The target is a SPOR domain-containing protein from a Bacteroidales bacterium.

Target sequence: MKPIRIVTILLAASLLFSGCDFFRSILGKPTSKEIEAARIEQEAAEAARRDSIARAEEQARLAAEAAAHPVYSNYYVIMGCYKVPANAQRLKAKLEAKGYDVTELRFKNGYDVIAIRGSETFREAYKHWYTMLERGDEPYDMWIYQTSMALHE

Starting binder sequence: QVIDSFEIFRLISRALLLFVREHKGSDKDGEAEYRVKDDDGNEYEVDMYYKNDDGHPTIYVRVERDDDDDYFWYWYFDLN

Here is the predicted structure of the unmutated complex.
């Protein structure tokens, strides 16, 4: 079952964004004339459209800035996952003592997750995982997390 | 749809890594099927497919839950 109702809501917002000049021309121009209450309602509707457009433009600008300066890498090698924060901190300290750059992720299910080797592609992360597996230095519970899965906060 | 079970995703990711190791570099298609169970007893079917079309190797992963035909997830990777 597709969430068509959700798409309908987004489409309505898109129509405001896509067709604003045409509707503003029709709604805001020579036909507005009248009773004080109707004028106030039209001005409120125009203000709401303008605010919606401004928010969309600001959201687009912020998204562009975030895309240029991402907070997290696309992929990570996960070295351990813990419900008890102290256990995650012990693993972090151990890895930092070995020279790793550790990233901590808080997952929505309450786990503290210790990640290393932030990578742009799955291929890069896989190579890191494979190299560590072949070394056999530490028997970590290793796997690869893709941040687009949005399991973290 | 996104898998919201941490344990299922972790298990699938580990199986995926082993599947990649087994098939990377092959010219032949490959596939595997896994069944996994979460802590609540829900069972999932996980299908993995390896293809290497003219030096462009990819992995496709499909996850479905047995008792919910609308719960499914696709995941794919370029291995180049």
């Amino acid at each position: 079952m597709k969430p068509i109702r959700i798409v309908t809501i987004l489409l309505a917002a898109s129509l405001l964004f896509s067709g604003c000049d045409f509707f503003r021309s029709i709604l805001g121009k020579p036909t507005s004339k009248e009773i004080e209450a109707a004028r106030i309602e039209q001005e409120a509707a125009e203000a709401a459209r303008r605010d919606s457009i401004a928010r969309a433009e600001e959201q687009a600008r912020l998204a562009a800035e975030a895309a240029a300066h991402p907070v997290y890498s696309n992929y990570y090698v996960i070295m351990g996952c813990y419900k008890v924060p102290a256990n995650a901190q012990r693993l972090k300290a151990k890895l930092e003592a070995k020279g790793y750059d550790v990233t901590e992720l808080r997952f929505k299910n309450g786990y503290d997750v210790i990640a290393i080797r932030g990578s742009e592609t799955f291929r890069e992360a896989y190579k890191h995982w494979y190299t560590m597996l072949e070394r056999g230095d530490e028997p970590y519970d290793m796997w690869i997390y893709q941040t687009s899965m949005a399991l973290h906060e | 749809q996104v898998i919201d079970s941490f344990e299922i995703f972790r298990l699938i990711s580990r199986a995926l890594l082993l599947f990649v190791r087994e098939h990377k570099g092959s010219d032949k298609d490959g596939e595997a099927e896994y069944r996994v169970k979460d802590d609540d007893g829900n069972e999932y079917e996980v299908d993995m497919y390896y293809k290497n079309d003219d030096g462009h190797p990819t992995i496709y992963v499909r996850v479905e839950r047995d008792d919910d035909d609308d719960y499914f997830w696709y995941w794919y990777f370029d291995l180049n």

All structures here are modeled, and every effect on binding is a prediction drawn from them, not a measurement.

The first mutant changes arginine 10 to glutamate. In the starting design, which is the initial reference, this helix residue forms a salt bridge with target Asp141 and rests against target Trp143. The predicted binding call is a loss. The binder shifts and Glu10 still reaches Trp143, but its negative charge now sits near Asp141, so repulsion probably replaces attraction.

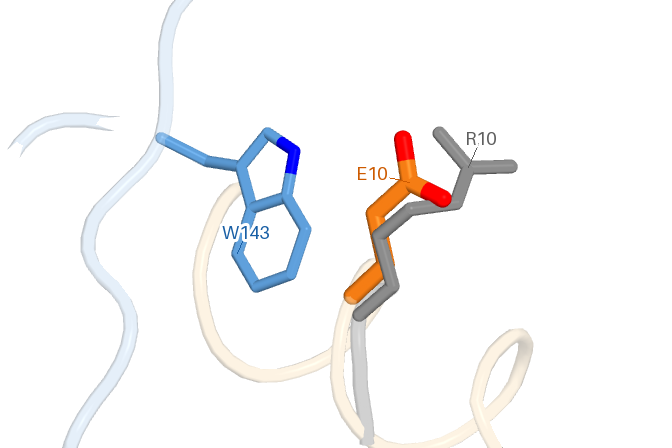
Arginine 10 to glutamate near target Trp143, with the old binder laid onto the new pose, the old side chain gray, the new one orange and target residues blue. Throughout, dashed lines are the polar contacts of just the one model drawn; the discussion ignores those that don't recur across predictions.

The next substitution is glutamate 7 to phenylalanine, at a helix position that only grazes target Tyr111. With it included, the binder is predicted to track the reference closely. Phe7 lies against Tyr111 and binder Trp75 reaches target Met149, but binder Phe6 loses Tyr111. The gains and the loss may cancel, and the substitution is not kept.

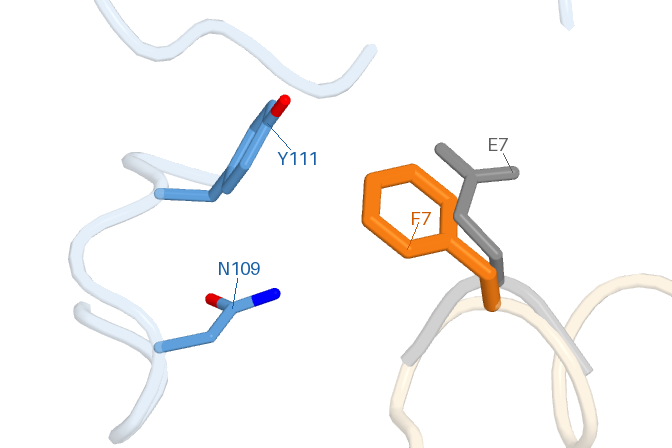
Glutamate 7 to phenylalanine, with target Asn109 and Tyr111.

One mutant combines phenylalanine 6 to valine, arginine 14 to glutamine and valine 20 to isoleucine, all in the helix. Phe6 sits among target Cys81, Phe107, Asn109, Tyr111 and Trp143, Arg14 pairs with target Asp141, and Val20 touches target Phe122 and Tyr126. The combination is expected to raise affinity, and it becomes the reference.

In a shifted pose, Val6 touches only target Phe107, Asn109 and Leu151. Gln14 hydrogen-bonds to Asp141 and leans on Trp143, while Ile20 keeps the same aromatic partners with a slightly larger side chain. No single substitution can be credited.

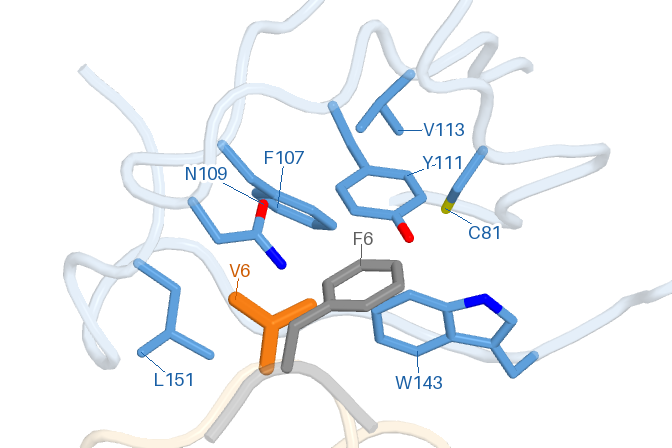
Phenylalanine 6 to valine, with target Cys81, Phe107, Asn109, Tyr111, Trp143 and Leu151.

Leucine 17 to phenylalanine comes paired with leucine 79 to tryptophan. Leu17, in the helix, nestles among target Tyr126, Trp129, Trp143 and Ile144, and Leu79, in the tail, touches target Phe122. The pair appears strongly detrimental to predicted binding. The model cannot place the binder reliably. Either larger ring could crowd its site, but their effects cannot be separated.

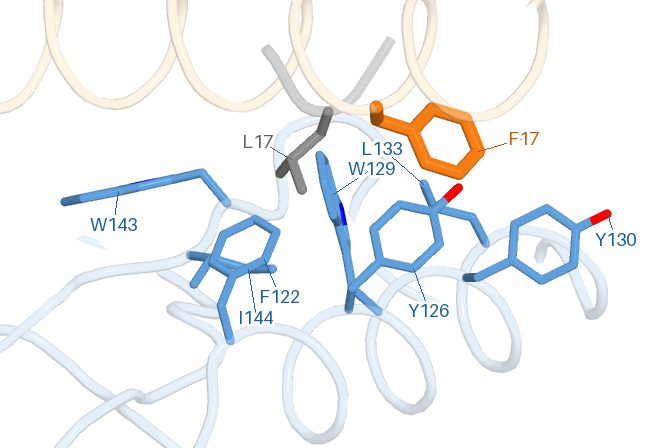
Leucine 17 to phenylalanine, with target Tyr126, Trp129, Trp143 and Ile144.

Serine 13 to arginine alters a helix residue that lies against target Trp143 and hydrogen-bonds to the backbone of target Ile144. The computed call is a large loss. No dependable pose emerges. Serine's short hydroxyl group suits a close approach to the target backbone, where a long, charged side chain probably has no room.

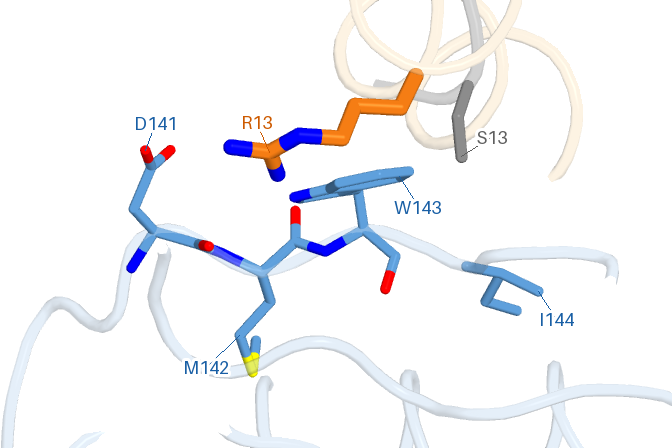
Serine 13 to arginine, with the mutant laid onto the earlier pose beside target Trp143 and Ile144.

Valine 6 to methionine replaces the reference's short side chain beside target Phe107, Asn109 and Leu151. As long as it is included, the binder is predicted to outbind the reference by a wide margin, and this mutant becomes the new reference.

The pose shifts, and Met6 reaches target Cys81, Phe107, Asn109, Tyr111 and Trp143. Binder Gln14 also gains a hydrogen bond to the backbone of target Met142. A long, flexible, nonpolar side chain likely fills this largely aromatic pocket better than valine does. The original phenylalanine had the same partners, but it is never compared with methionine in an otherwise identical binder.

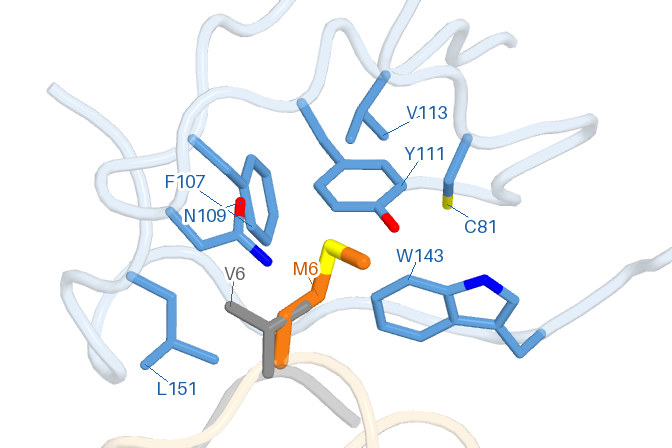
Valine 6 to methionine, with target Cys81, Phe107, Asn109, Tyr111 and Trp143.

Another mutant joins leucine 16 to lysine with arginine 21 to glycine. In the helix, Leu16 touches target Phe122, and Arg21 lies along target Tyr130 and Leu133. These substitutions are expected to lower affinity sharply. The binder's placement becomes uncertain. Lysine brings charge to a nonpolar contact, while glycine removes a side chain and tends to loosen helices, so either could be responsible.

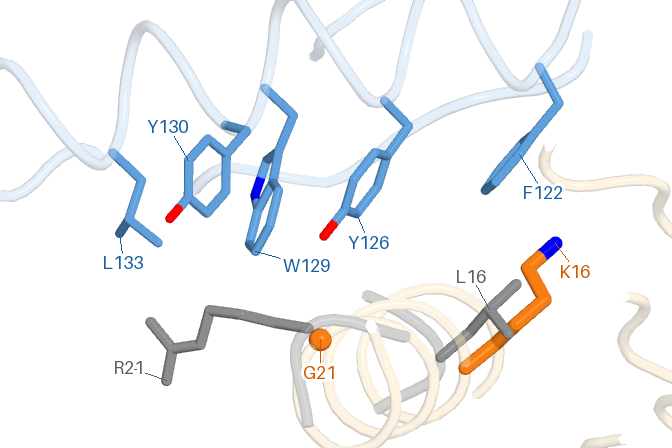
Arginine 21 to glycine and leucine 16 to lysine, with the mutant laid onto the earlier pose near target Phe122, Tyr130 and Leu133.

Arginine 10 to glutamate returns, now in the Met6 reference, where Arg10 still pairs with target Asp141 and touches Trp143. It appears severely detrimental to modeled binding. This time there is no trustworthy pose. The result in both backgrounds fits an acid being unwelcome next to Asp141.

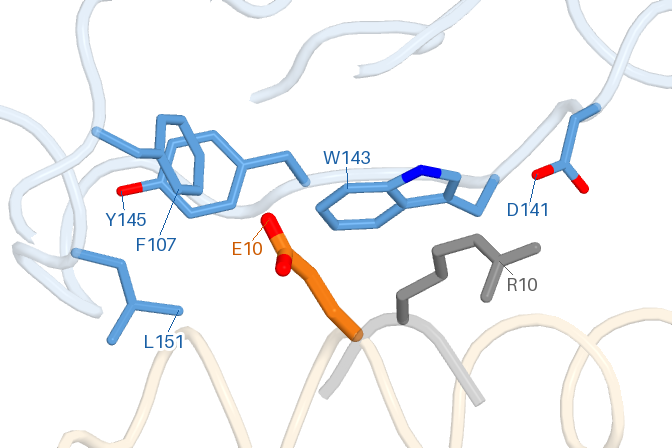
Arginine 10 to glutamate, with the mutant laid onto the earlier pose near target Asp141 and Trp143.

Arginine 10 to lysine changes the same partner of target Asp141 and Trp143. The predicted call is essentially no change. Lys10 preserves both the salt bridge and the contact with the ring, suggesting that a positive charge on a long side chain matters more than arginine's particular shape. The reference keeps Arg10.

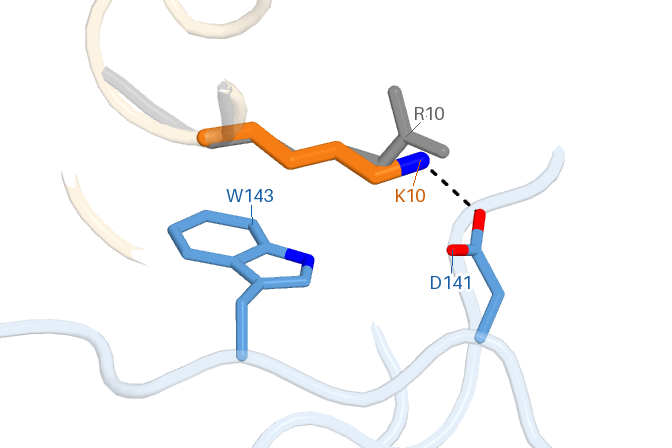
Arginine 10 to lysine, with target Asp141 and Trp143.

Next come valine 2 to tyrosine, phenylalanine 9 to tyrosine and arginine 10 to threonine together. Val2, in the opening loop, just brushes target Met149. Phe9, in the helix, contacts target Trp143, Tyr145, Met149 and Leu151, and Arg10 bridges to target Asp141. With all three included, the binder is predicted to fall far short of the reference.

Tyr2 remains peripheral, and Tyr9 keeps its neighbors while adding a hydrogen bond to the backbone of target Gln146. Thr10 touches Trp143 but forms no salt bridge. Binder Met6 loses Trp143, and binder Gln14 trades its earlier hydrogen bonds for one to the Asp141 backbone. The missing charge is a plausible cause, though it is not isolated.

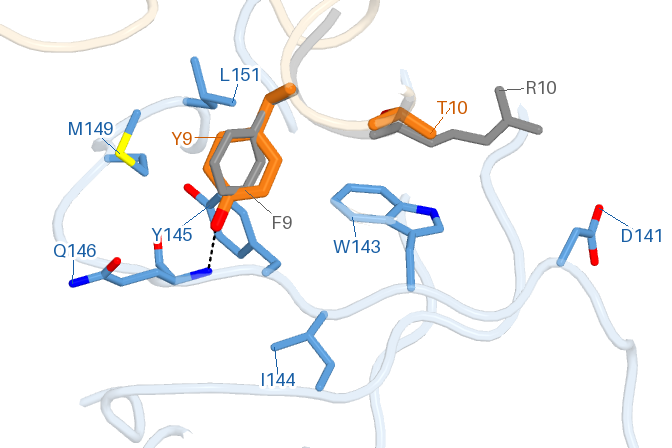
Phenylalanine 9 to tyrosine and arginine 10 to threonine, with target Asp141, Trp143, Tyr145, Gln146, Met149 and Leu151.

Leucine 17 to phenylalanine is now combined with arginine 21 to histidine. Leu17 occupies the pocket formed by target Tyr126, Trp129, Trp143 and Ile144, and Arg21 covers target Tyr130 and Leu133. The pair is expected to reduce affinity greatly. The model settles on no reliable arrangement. Both Phe17 mutants share this result, which hints at a pocket too tight for the ring, but each carries a second substitution.

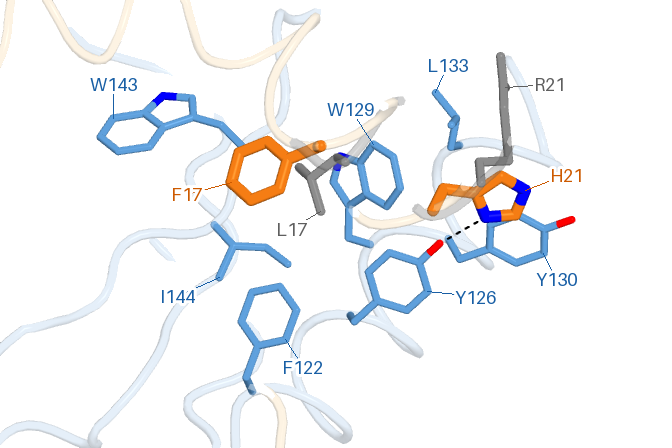
Leucine 17 to phenylalanine and arginine 21 to histidine, with target Tyr126, Trp129, Tyr130, Leu133 and Trp143.

Aspartate 78 to serine affects a residue in the binder's fourth strand that hardly reaches target Arg123. It appears inconsequential for predicted binding. Ser78 is just as remote, so the acid probably contributes little here. The reference is unchanged.

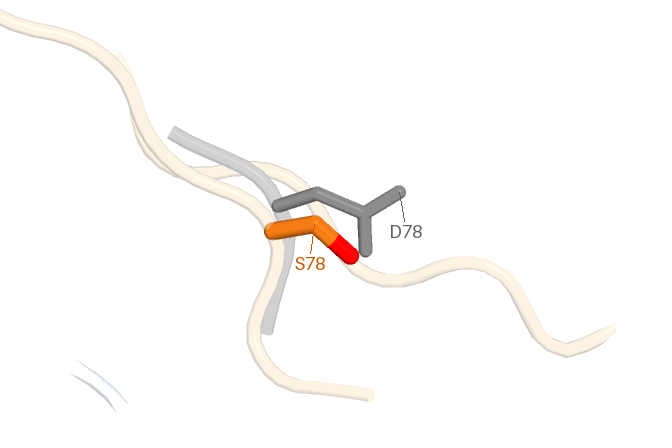
Aspartate 78 to serine, with no target residue close enough to be drawn.

Aspartate 4 to phenylalanine is tried with aspartate 78 to glutamate. Asp4, in the opening loop, skims target Leu151, and Asp78 skims target Arg123. The computed call is a gain, and both substitutions pass into the reference.

The binder shifts, Phe4 settles on target Met149, and the backbone of Glu78 hydrogen-bonds to Arg123, which binder Phe77 now also touches. Meanwhile, binder Ile3 leaves Met149, binder Leu16 leaves target Phe122, and binder Trp75 loses its hydrogen bond to target Gln146. An aromatic ring suits methionine's nonpolar surface, but the benefit could come from either substitution.

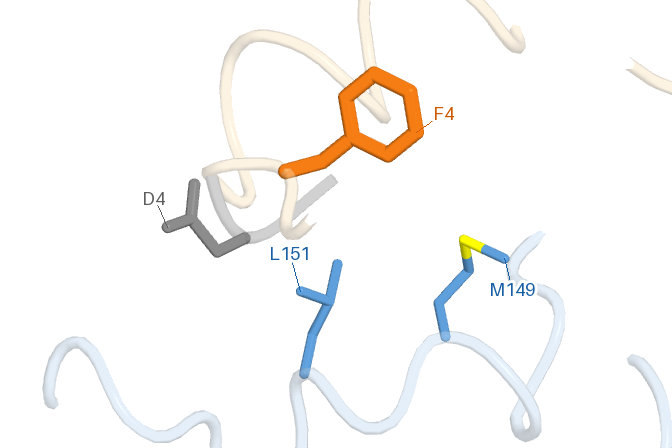
Aspartate 4 to phenylalanine, with target Met149 and Leu151.

A further mutant carries isoleucine 20 to tryptophan, tryptophan 75 to phenylalanine and phenylalanine 77 to tryptophan. Ile20 in the helix and Trp75 and Phe77 in the fourth strand all touch target Phe122. Ile20 also meets target Tyr126, and Phe77 meets target Arg123. With this set included, the binder is predicted to underperform the reference by a long way.

Trp20 keeps its partners, and Phe75 moves to target Met149. Trp77 contacts the target's Tyr75, Phe122 and Gln146, hydrogen-bonding to the last. Binder Leu17 and Leu79 gain Phe122, but binder Arg21 loses target Leu133 and Glu78 loses its bond to Arg123. Bulkier rings may disturb the fit, though the contacts do not clearly account for so large a drop.

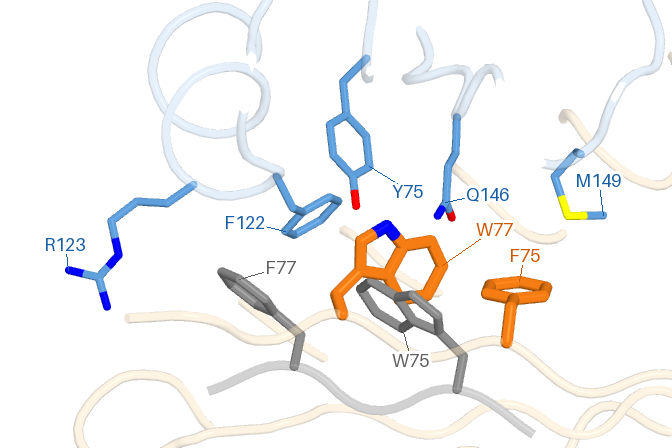
Phenylalanine 77 to tryptophan and tryptophan 75 to phenylalanine, with the target's Tyr75, Phe122, Arg123, Gln146 and Met149.

Arginine 21 to lysine accompanies asparagine 80 to glutamine. Arg21 rests on target Tyr130 and Leu133, and the backbone of the terminal Asn80 hydrogen-bonds to target Arg123. The pair is expected to lower affinity substantially.

Lys21 retains both partners, Gln80 touches and hydrogen-bonds to Arg123, and binder Leu16 regains target Phe122. However, binder Phe77 and Glu78 both lose Arg123. That weakened hold may contribute, but the contacts only partly explain such a cost for conservative substitutions.

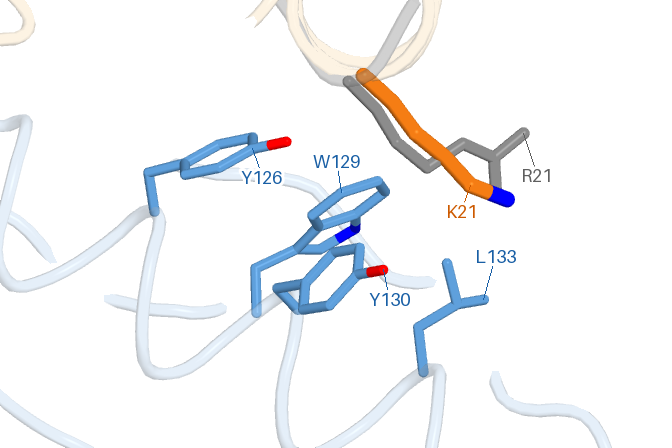
Arginine 21 to lysine, with the old binder laid onto the new pose near target Tyr130 and Leu133.

Arginine 10 to leucine, leucine 17 to methionine and arginine 21 to histidine are made together. The original helix residues contact target Asp141 and Trp143, the pocket around target Trp129, and target Tyr130 and Leu133, respectively. The combination appears highly detrimental to predicted binding. No pose is convincing. Leucine cannot form the salt bridge, but changes at the other two positions may matter as much.

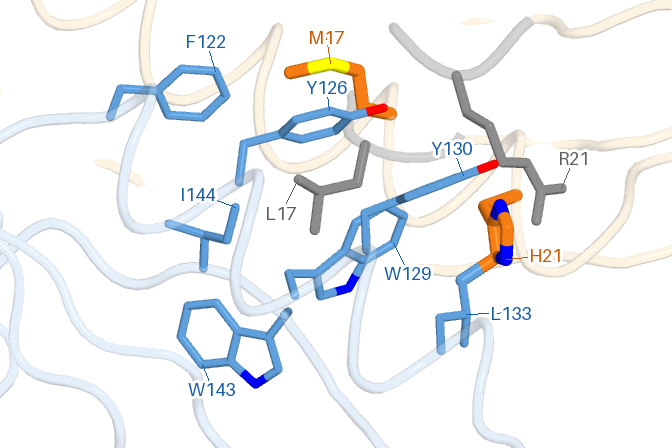
Leucine 17 to methionine and arginine 21 to histidine, with target Tyr126, Trp129, Tyr130, Leu133 and Trp143.

The best design overall is the reference carrying Phe4, Met6, Gln14, Ile20 and Glu78. It is predicted to bind far better than the starting design, and its interface is modeled with confidence.

Final binder sequence: QVIFSMEIFRLISQALLLFIREHKGSDKDGEAEYRVKDDDGNEYEVDMYYKNDDGHPTIYVRVERDDDDDYFWYWYFELN

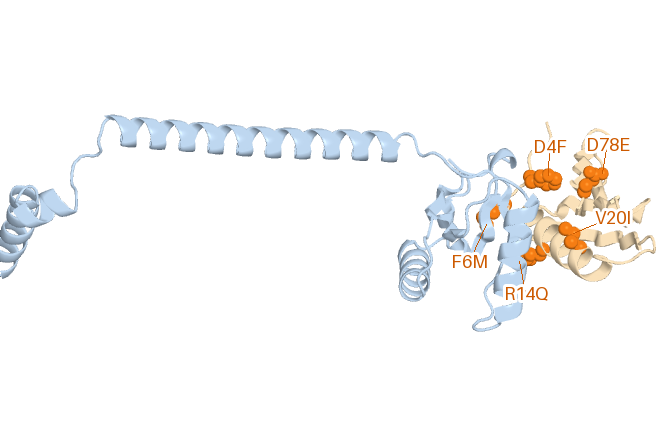
The whole final complex, with the target pale blue, the binder pale orange and side chains that differ from the start as orange spheres.

The predictions favor a binder helix laid across the target's aromatic surface around Trp143. The clearest preferences are methionine over valine at binder position 6, arginine or lysine at 10 opposite target Asp141, and serine over arginine at 13 beside the target backbone. The best design also uses nonpolar Phe9, Leu17 and Ile20, with Gln14 for hydrogen bonds and Arg21 over target Tyr130 and Leu133, although these positions are only varied in combination. At the edges, binder Phe4 and Trp73 cover target Met149, binder Trp75 and Phe77 cover target Phe122, and the backbone of binder residues 78 to 80 holds target Arg123.

The predictions argue against an acid at binder position 10 and a long, charged residue at 13. More tentatively, they discourage replacing Leu17 or Arg21, or enlarging the side chains around target Phe122. An added aromatic contact or hydrogen bond is not enough by itself to improve predicted binding, particularly when existing contacts are lost along the way.